# Mutating a nanobody against a sorghum glutaredoxin domain

The target, a glutaredoxin domain-containing protein from Sorghum bicolor: MDRMAKLASERAVVVFTASNCSMGDVVASLLNSLGVNAAVHDLDRDPRGQEMERELASRLGAGAGGRGSPAVPAVFVGGHLVGGTSRVMALHLAGELVPMLKSAGALWL

The starting binder, a 116-residue nanobody: EVQLVESGGGLVQAGGSLRLFCAASGFTVSGYEIAWLRQAPGKRREWVALIDIGGGTFYADSVKDRFTISRDNAKNTVSLQMNSLKPEDTAIYFCARSDRDSPTLWGQGTQVTVSS

Modelled complex:
């Protein structure tokens, strides 16, 4: 199991971010308001952080004919990549985020 | 040379309104996600509102229907209209931009104080 997959599987919700990433704070604040204390992993403090950041940028659609989303924050729920800041916000607005969190065991009720 | 400068804070009575501005220099606001966050004394910083690259807007539940984030590309600013203000809205308000290659950009913040 590669390092990113291992880290993403350690908790119901994992946020990969950087220590000075303001959008990581935005996502963590949303999750906290829903009752979820996500595991936050700072890529700039990880020896393999650049490797994981490149992989995340690739997975978040950095190549599709325009400027892509930033590589962080990247939110994993139940070990699966959900997306970055805008995607998570869009899922919440659509009423899909809370059911996803419940399915992964991140919420009790 | 990249900067965000918050302004428009002040003292206001409960039920009042205030408009905050986030002025950007060194980059165009339409190319980034821009968020407002706030921090009250003794509390952790909390997210308030976000405008995405496509112009989509998102709000924390505590401010939904009272606050409006908007972007003015001609002035290169993002603003936060705050209506029906409550004492619990008292905080330092910061605007922020996500960036792949540089430190998180914050201004000094602008104080909003809502008296009862």
């Amino acid at each position: 199991m590669d390092r990113m997959a291992k880290l993403a599987s350690e908790r119901a919700v994992v946020v990969f971010t950087a220590s000075n990433c303001s959008m990581g704070d935005v996502v963590a604040s949303l999750l906290n308001s829903l009752g979820v204390n996500a595991a936050v992993h700072d890529l700039d403090r990880d020896p393999r952080g650049q490797e994981m950041e490149r992989e995340l940028a690739s997975r978040l659609g950095a190549g599709a004919g325009g400027r892509g989303s930033p590589a962080v924050p990247a939110v994993f729920v139940g070990g699966h990549l959900v997306g970055g800041t805008s995607r998570v916000m869009a899922l919440h607005l659509a009423g899909e985020l809370v059911p996803m969190l419940k399915s992964a065991g991140a919420l009790w009720l | 040379e990249v900067q965000l400068v918050e302004s428009g804070g002040g003292l206001v009575q409960a039920g009042g309104s205030l408009r905050l501005f986030c002025a950007a220099s060194g980059f165009t606001v339409s190319g980034y996600e821009i968020a407002w966050l706030r921090q009250a004394p003794g509390k952790r910083r909390e997210w308030v509102a976000l405008i995405d690259i496509g112009g989509g807007t998102f709000y924390a539940d505590s401010v939904k229907d009272r606050f409006t984030i908007s972007r003015d590309n001609a002035k290169n600013t993002v603003s936060l209209q705050m209506n029906s203000l409550k004492p619990e809205d008292t905080a330092i308000y910061f605007c922020a931009r996500s960036d792949r290659d540089s430190p998180t950009l914050w201004g000094q913040g602008t104080q909003v104080t809502v008296s009862s």

Numbering is sequential along each chain, not by an antibody scheme, and residues are the binder's unless marked as the target's.

The mostly helical site includes target N20 to L30 and T85 to L93. CDR3 meets its polar edge at target N20, C21 and S22. In the framework, R45 forms a salt bridge with target D25, and W47 covers hydrophobic target V26, L30 and M89. All structures and binding outcomes here are computed, not measured.

## Design 1: I to F at position 34, L to M at 50, S to I at 98

All three original residues graze target M23. The mutations are predicted to destabilize the complex, so the starting design remains the current lead. No reliable pose emerges to show which is responsible.

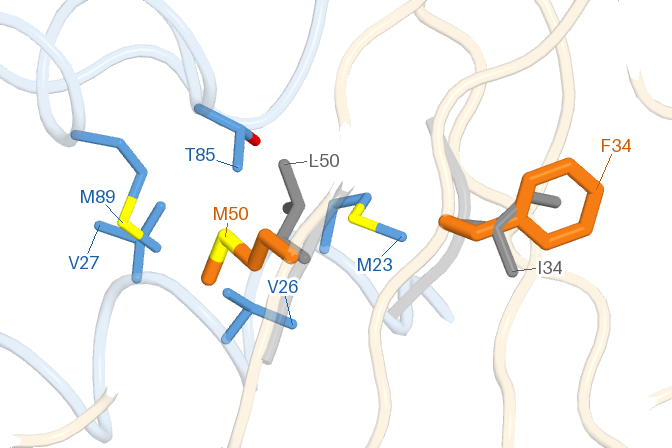
Mutations at 34 and 50 on the earlier pose (old side chains gray, new orange), with target M23, V26 and T85 in blue. Here and below, any dashes link polar atoms that lie close in one sampled model; the discussion ignores those that don't recur across predictions.

## Design 2: F to V at position 58, S to D at 98, T to N at 104

F58 in CDR2 covers target M89, A90 and L93, while T104 in CDR3 hydrogen-bonds to the backbone of target N20 and C21. Predicted binding is neither tighter nor looser, and the current lead stays. V58 keeps only target L93, N104 still bonds to target N20, and D98 meets target M23, so gains may offset losses.

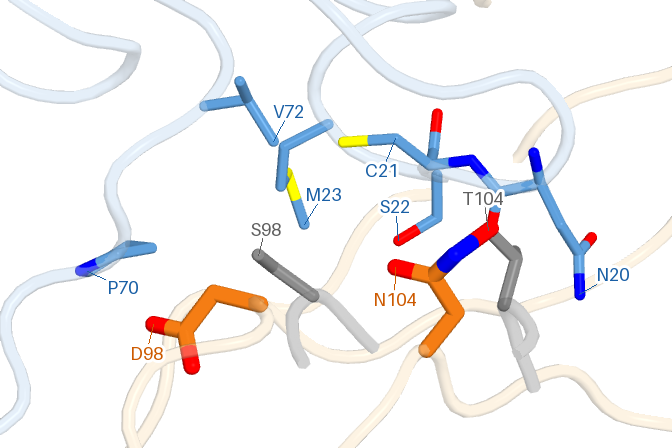
Mutations at 98 and 104 beside target N20, C21 and M23.

## Design 3: T to S at position 104

Besides its hydrogen bonds, T104 rests against target N20 and S22. The mutation strengthens predicted binding and is kept. S104 bonds to the backbone of target N20 and S22, and framework W106 gains contact with target D25. Losing threonine's methyl group may let the hydroxyl settle better against this polar edge.

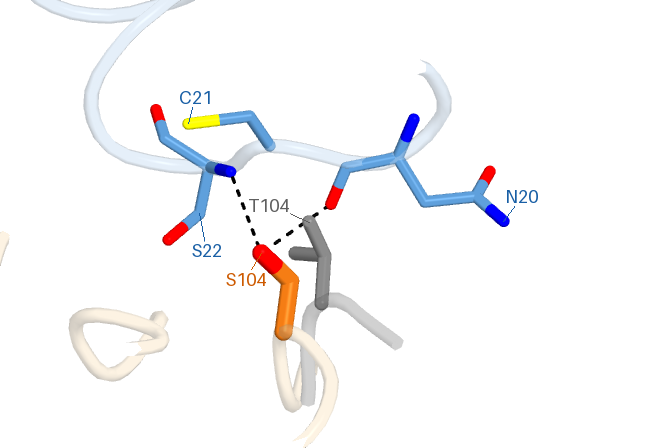
T to S at 104 beside target N20, C21 and S22.

## Design 4: A to F at position 35, R to I at 100

A35 in CDR1 brushes target M23 and V26; R100 in CDR3 leans on target P70. With these mutations, predicted affinity falls sharply. The pose is uncertain, though a ring may not fit where alanine sat.

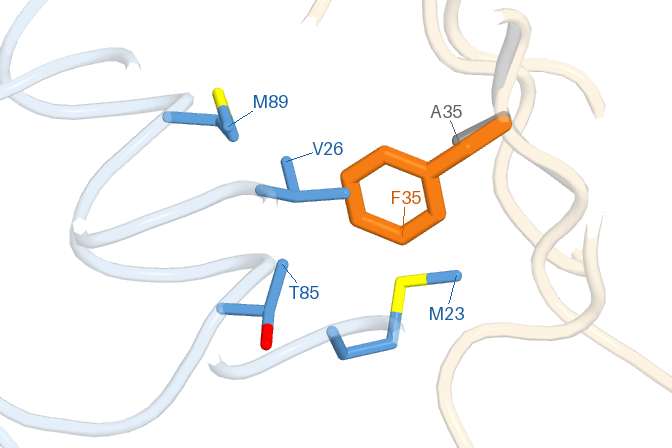
A to F at 35 on the earlier pose, near target M23 and V26.

## Design 5: R to M at position 97, S to T at 104

In CDR3, S104 and the backbone of R97 hydrogen-bond to target S22. Binding is expected to diminish. Neither replacement bonds to that residue, and undoing the favorable serine plausibly explains at least part of the decline.

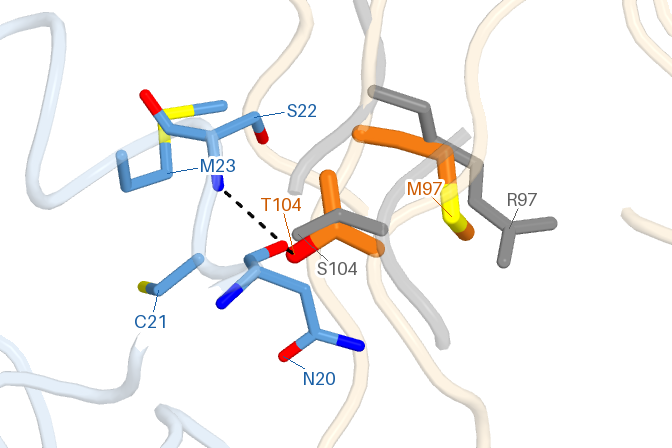
Mutations at 97 and 104 beside target N20, C21 and S22.

## Design 6: F to L at position 58

F58 lies against target M89 and L93. Modelled association is strongly disfavored relative to the current lead, with no dependable pose. Leucine may fit this patch poorly, but losing the ring cannot be the whole explanation, since design 2 tolerates valine.

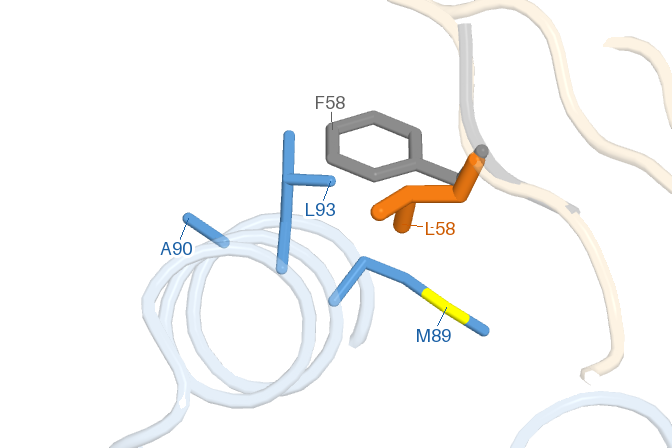
F to L at 58 on the earlier pose, near target M89, A90 and L93.

## Design 7: G to A at position 54, R to L at 97, S to L at 98

G54 in CDR2 has no steady partner, R97 bonds to target S22, and S98 now contacts target M23. The mutations greatly destabilize the predicted complex. Without a trustworthy pose, crowding around CDR3 is only a guess.

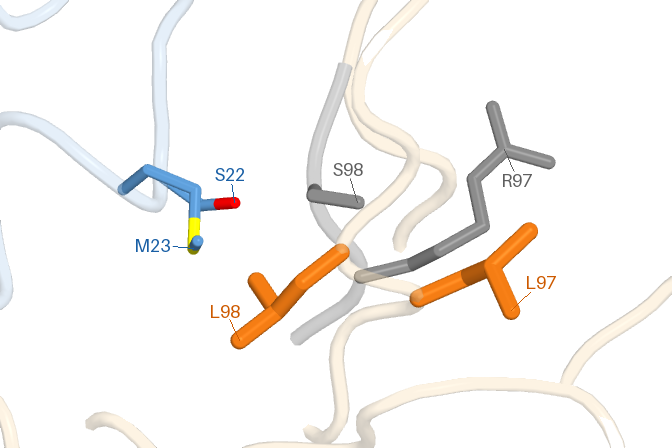
Mutations at 97 and 98 with target S22 and M23.

## Design 8: E to N at position 33, S to G at 98, D to N at 101

E33 in CDR1 hydrogen-bonds to target S86, S98 contacts target M23, and D101 has no regular partner. This design is predicted to bind more tightly and becomes the current lead. N33 trades the bond for packing against target M23, G98 makes only light contact, and W106 gains a hydrogen bond to target N20. Less negative charge or a more flexible CDR3 could help; the effects cannot be separated.

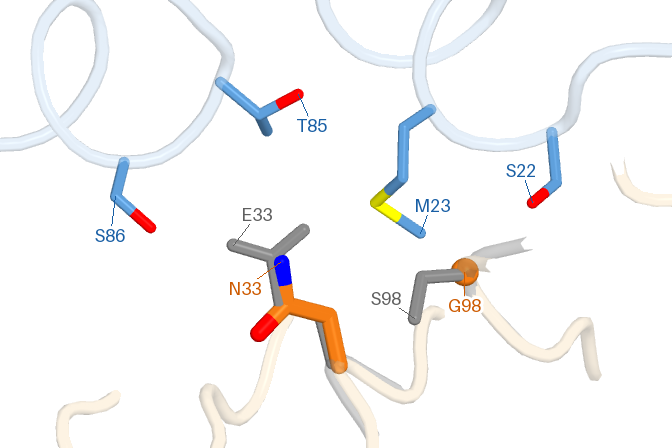
Mutations at 33 and 98 beside target S22, M23 and S86.

## Design 9: N to M at position 33, R to G at 100

N33 sits against target M23, while R100 now only skims target G68 and P70. The pair strengthens computed binding and is carried forward. M33 reaches target T85 as well as M23, and contacts at 100 are unchanged. A longer nonpolar side chain plausibly suits this surface, though glycine may also contribute.

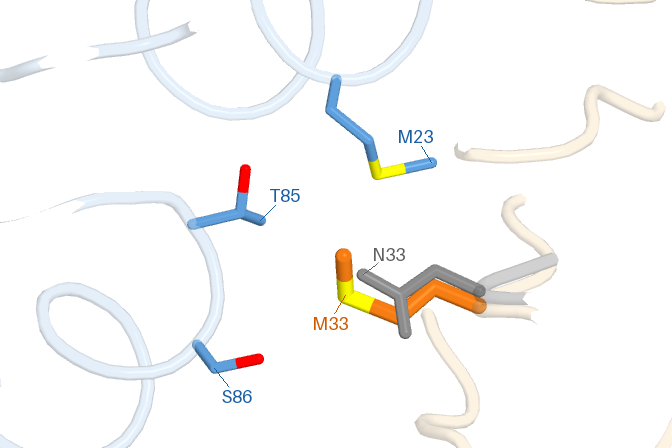
N to M at 33 beside target M23, T85 and S86.

## Design 10: G to T at position 56, F to Y at 58, D to G at 99

G56 in CDR2 makes no lasting contact, F58 covers target M89 and L93, and D99 grazes target P70. Predicted affinity rises, making this the current lead. Y58 keeps the same partners, T56 has none, and G99 brushes target M23. M33 gains target S86, while S104 loses its bond to target N20. These shifts do not clearly explain the gain.

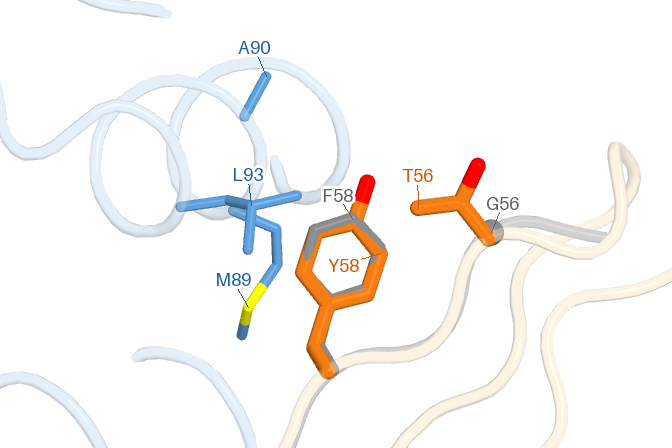
Mutations at 56 and 58 with target M89, A90 and L93.

## Design 11: Y to D at position 58

Y58 rests on target M89 and L93. Expected binding is greatly diminished, and the binder cannot be placed reliably. A short, charged side chain probably cannot cover this hydrophobic patch and is costly to strip of water.

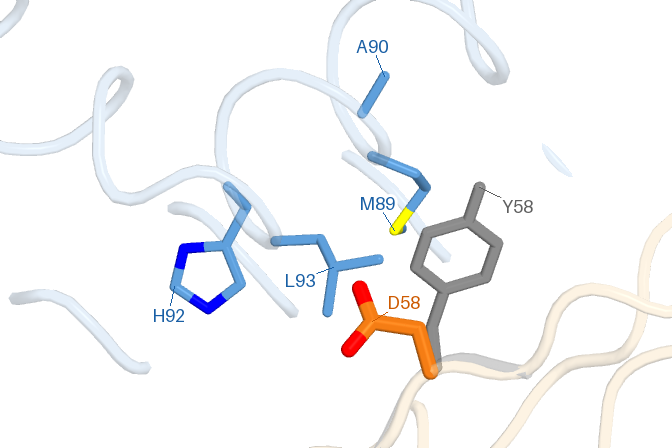
Y to D at 58 on the earlier pose, near target M89 and L93.

## Design 12: L to W at position 50, Y to W at 58, R to N at 97

L50 in CDR2 now contacts target M23 and M89, Y58 shares target M89, and R97 bonds to target S22. Predicted association is heavily disfavored. No convincing pose results; the tryptophans may be too bulky.

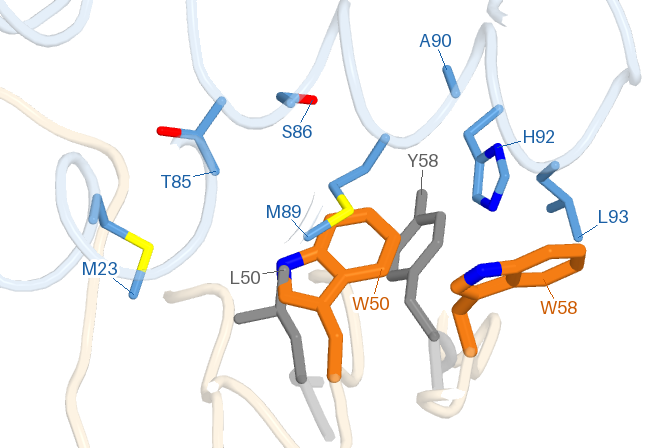
Mutations at 50 and 58 with target M23, M89 and L93.

## Design 13: G to V at position 98, G to R at 100

G98 skims target S22 and M23, and G100 has no steady partner. The mutations severely destabilize the modelled complex, leaving its pose unresolved. Earlier leads accommodate R100, so branched valine is the likelier cause.

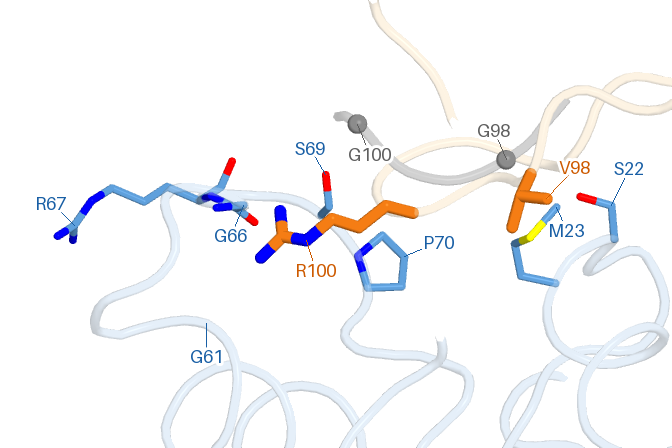
Mutations at 98 and 100 on the earlier pose, near target S22, M23 and P70.

## Design 14: M to D at position 33, Y to F at 58, S to Y at 102

M33 spans target M23, T85 and S86, Y58 covers target M89 and L93, and S102 in CDR3 is unengaged. The prediction is a looser binder. Y102 reaches target A18, D44 and E53, hydrogen-bonding to the last, but D33 makes only glancing contact, F58 loses target L93, and L50 loses target M89. New peripheral contacts apparently do not repay lost central packing.

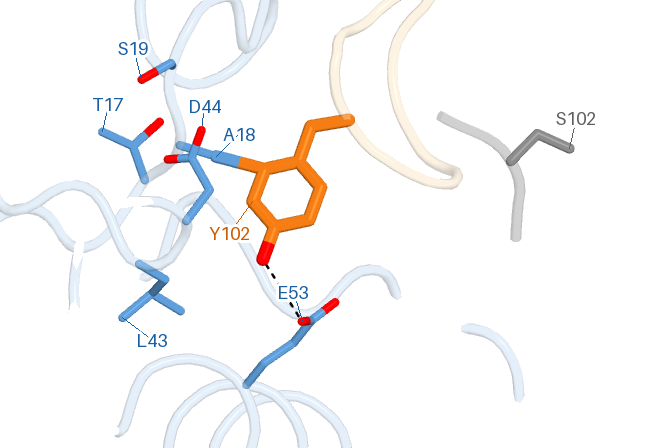
S to Y at 102, with the old binder on the new pose, near target A18, D44 and E53.

## Design 15: A to L at position 35, G to N at 100, N to T at 101

A35 grazes target M23 and V26, G100 is unengaged, and N101 brushes target G66, R67 and S69. Computed affinity falls steeply. L35 meets target S22 and M23 and N100 meets target P70, but M33 loses target T85 and S86, and L37 loses target V26. The larger leucine may prop the surfaces apart.

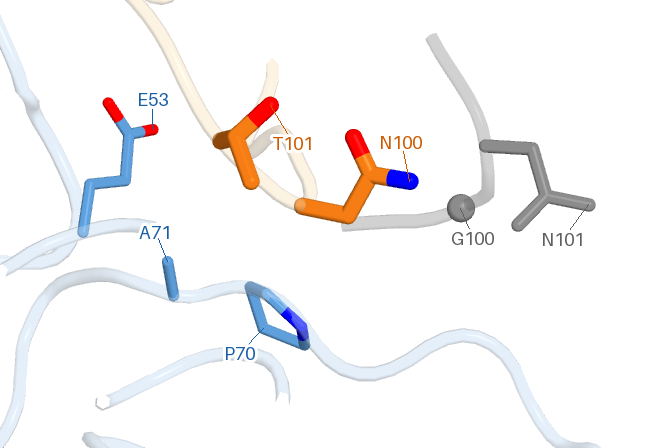
Mutations at 100 and 101, with the old binder on the new pose, near target E53, P70 and A71.

## Design 16: Y to I at position 58, G to F at 98, S to N at 104

Y58 covers target M89 and L93, G98 skims target M23, and S104 bonds to target S22. Binding is expected to be much diminished. All three mutations alter the interface, and no credible pose helps apportion the loss.

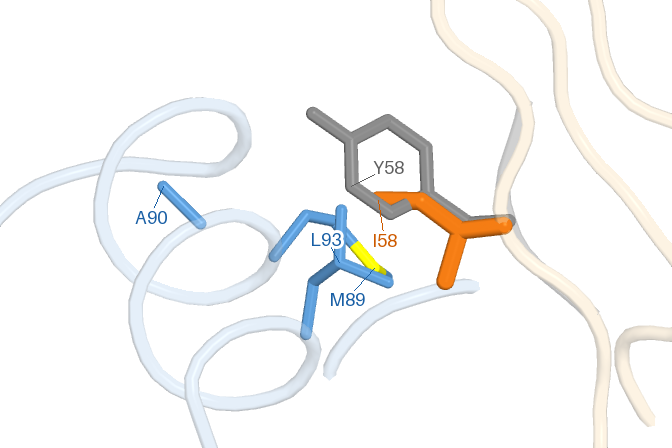
Y to I at 58 on the earlier pose, near target M89, A90 and L93.

## Design 17: R to H at position 97

R97 bonds through its backbone to target S22. The mutation weakens predicted binding. H97 keeps that bond, yet M33 loses target S86 and L50 loses target M89. Arginine's side chain may therefore support the interface indirectly.

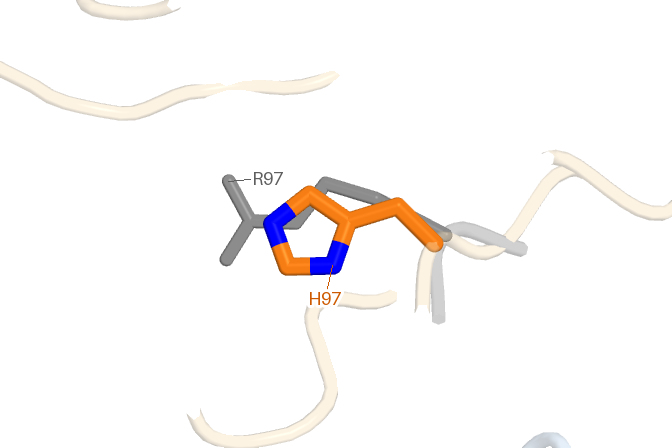
R to H at 97, with no target residue near enough to draw.

## Design 18: L to N at position 50, Y to F at 58, R to V at 97

L50 and Y58 both contact target M89, and R97 bonds to target S22. Modelled association is strongly disfavored, with no reliable pose. Earlier leads carry F58, so suspicion falls on the polar residue at 50 or the loss of arginine.

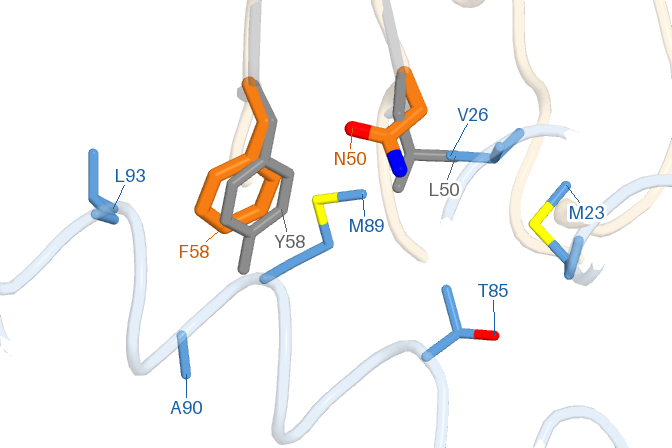
Mutations at 50 and 58 on the earlier pose, near target M23, M89 and L93.

## What this target wants from a binder

The best overall is design 10: EVQLVESGGGLVQAGGSLRLFCAASGFTVSGYMIAWLRQAPGKRREWVALIDIGGTTYYADSVKDRFTISRDNAKNTVSLQMNSLKPEDTAIYFCARGGGNSPSLWGQGTQVTVSS

It carries M33, T56, Y58, G98, G99, G100, N101 and S104, accumulated through designs 3, 8, 9 and 10. Its interface is confidently modelled, and its predicted binding is far better than the starting design's.

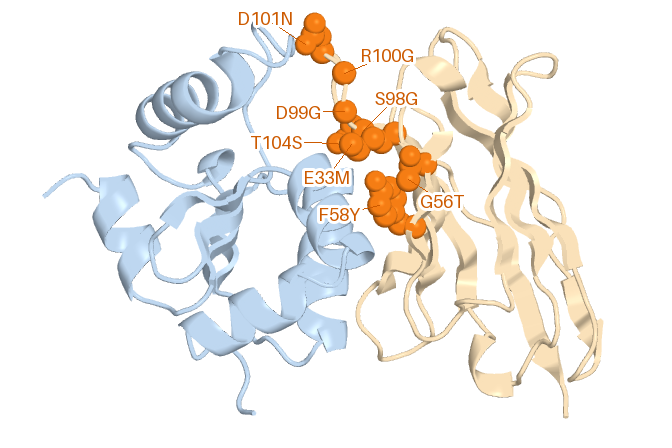
The final complex, with the target pale blue, the binder pale orange and mutated side chains as orange spheres.

The predictions favor hydrophobic cover for target M23, M89 and L93: methionine at 33, leucine at 50, and tyrosine or phenylalanine at 58. Near target S22, they favor a small hydroxyl at 104, arginine at 97 and a glycine-rich CDR3. Only serine at 104 shows its benefit in isolation. Framework L37, R44, R45, W47 and W106 also carry the interface, although no design tests replacements for them.

The predictions argue against aspartate or leucine at 58 and, less certainly, against aspartate at 33 or bulky hydrophobic residues at 35 and 98. They favor preserving the central packing over adding contacts at its expense.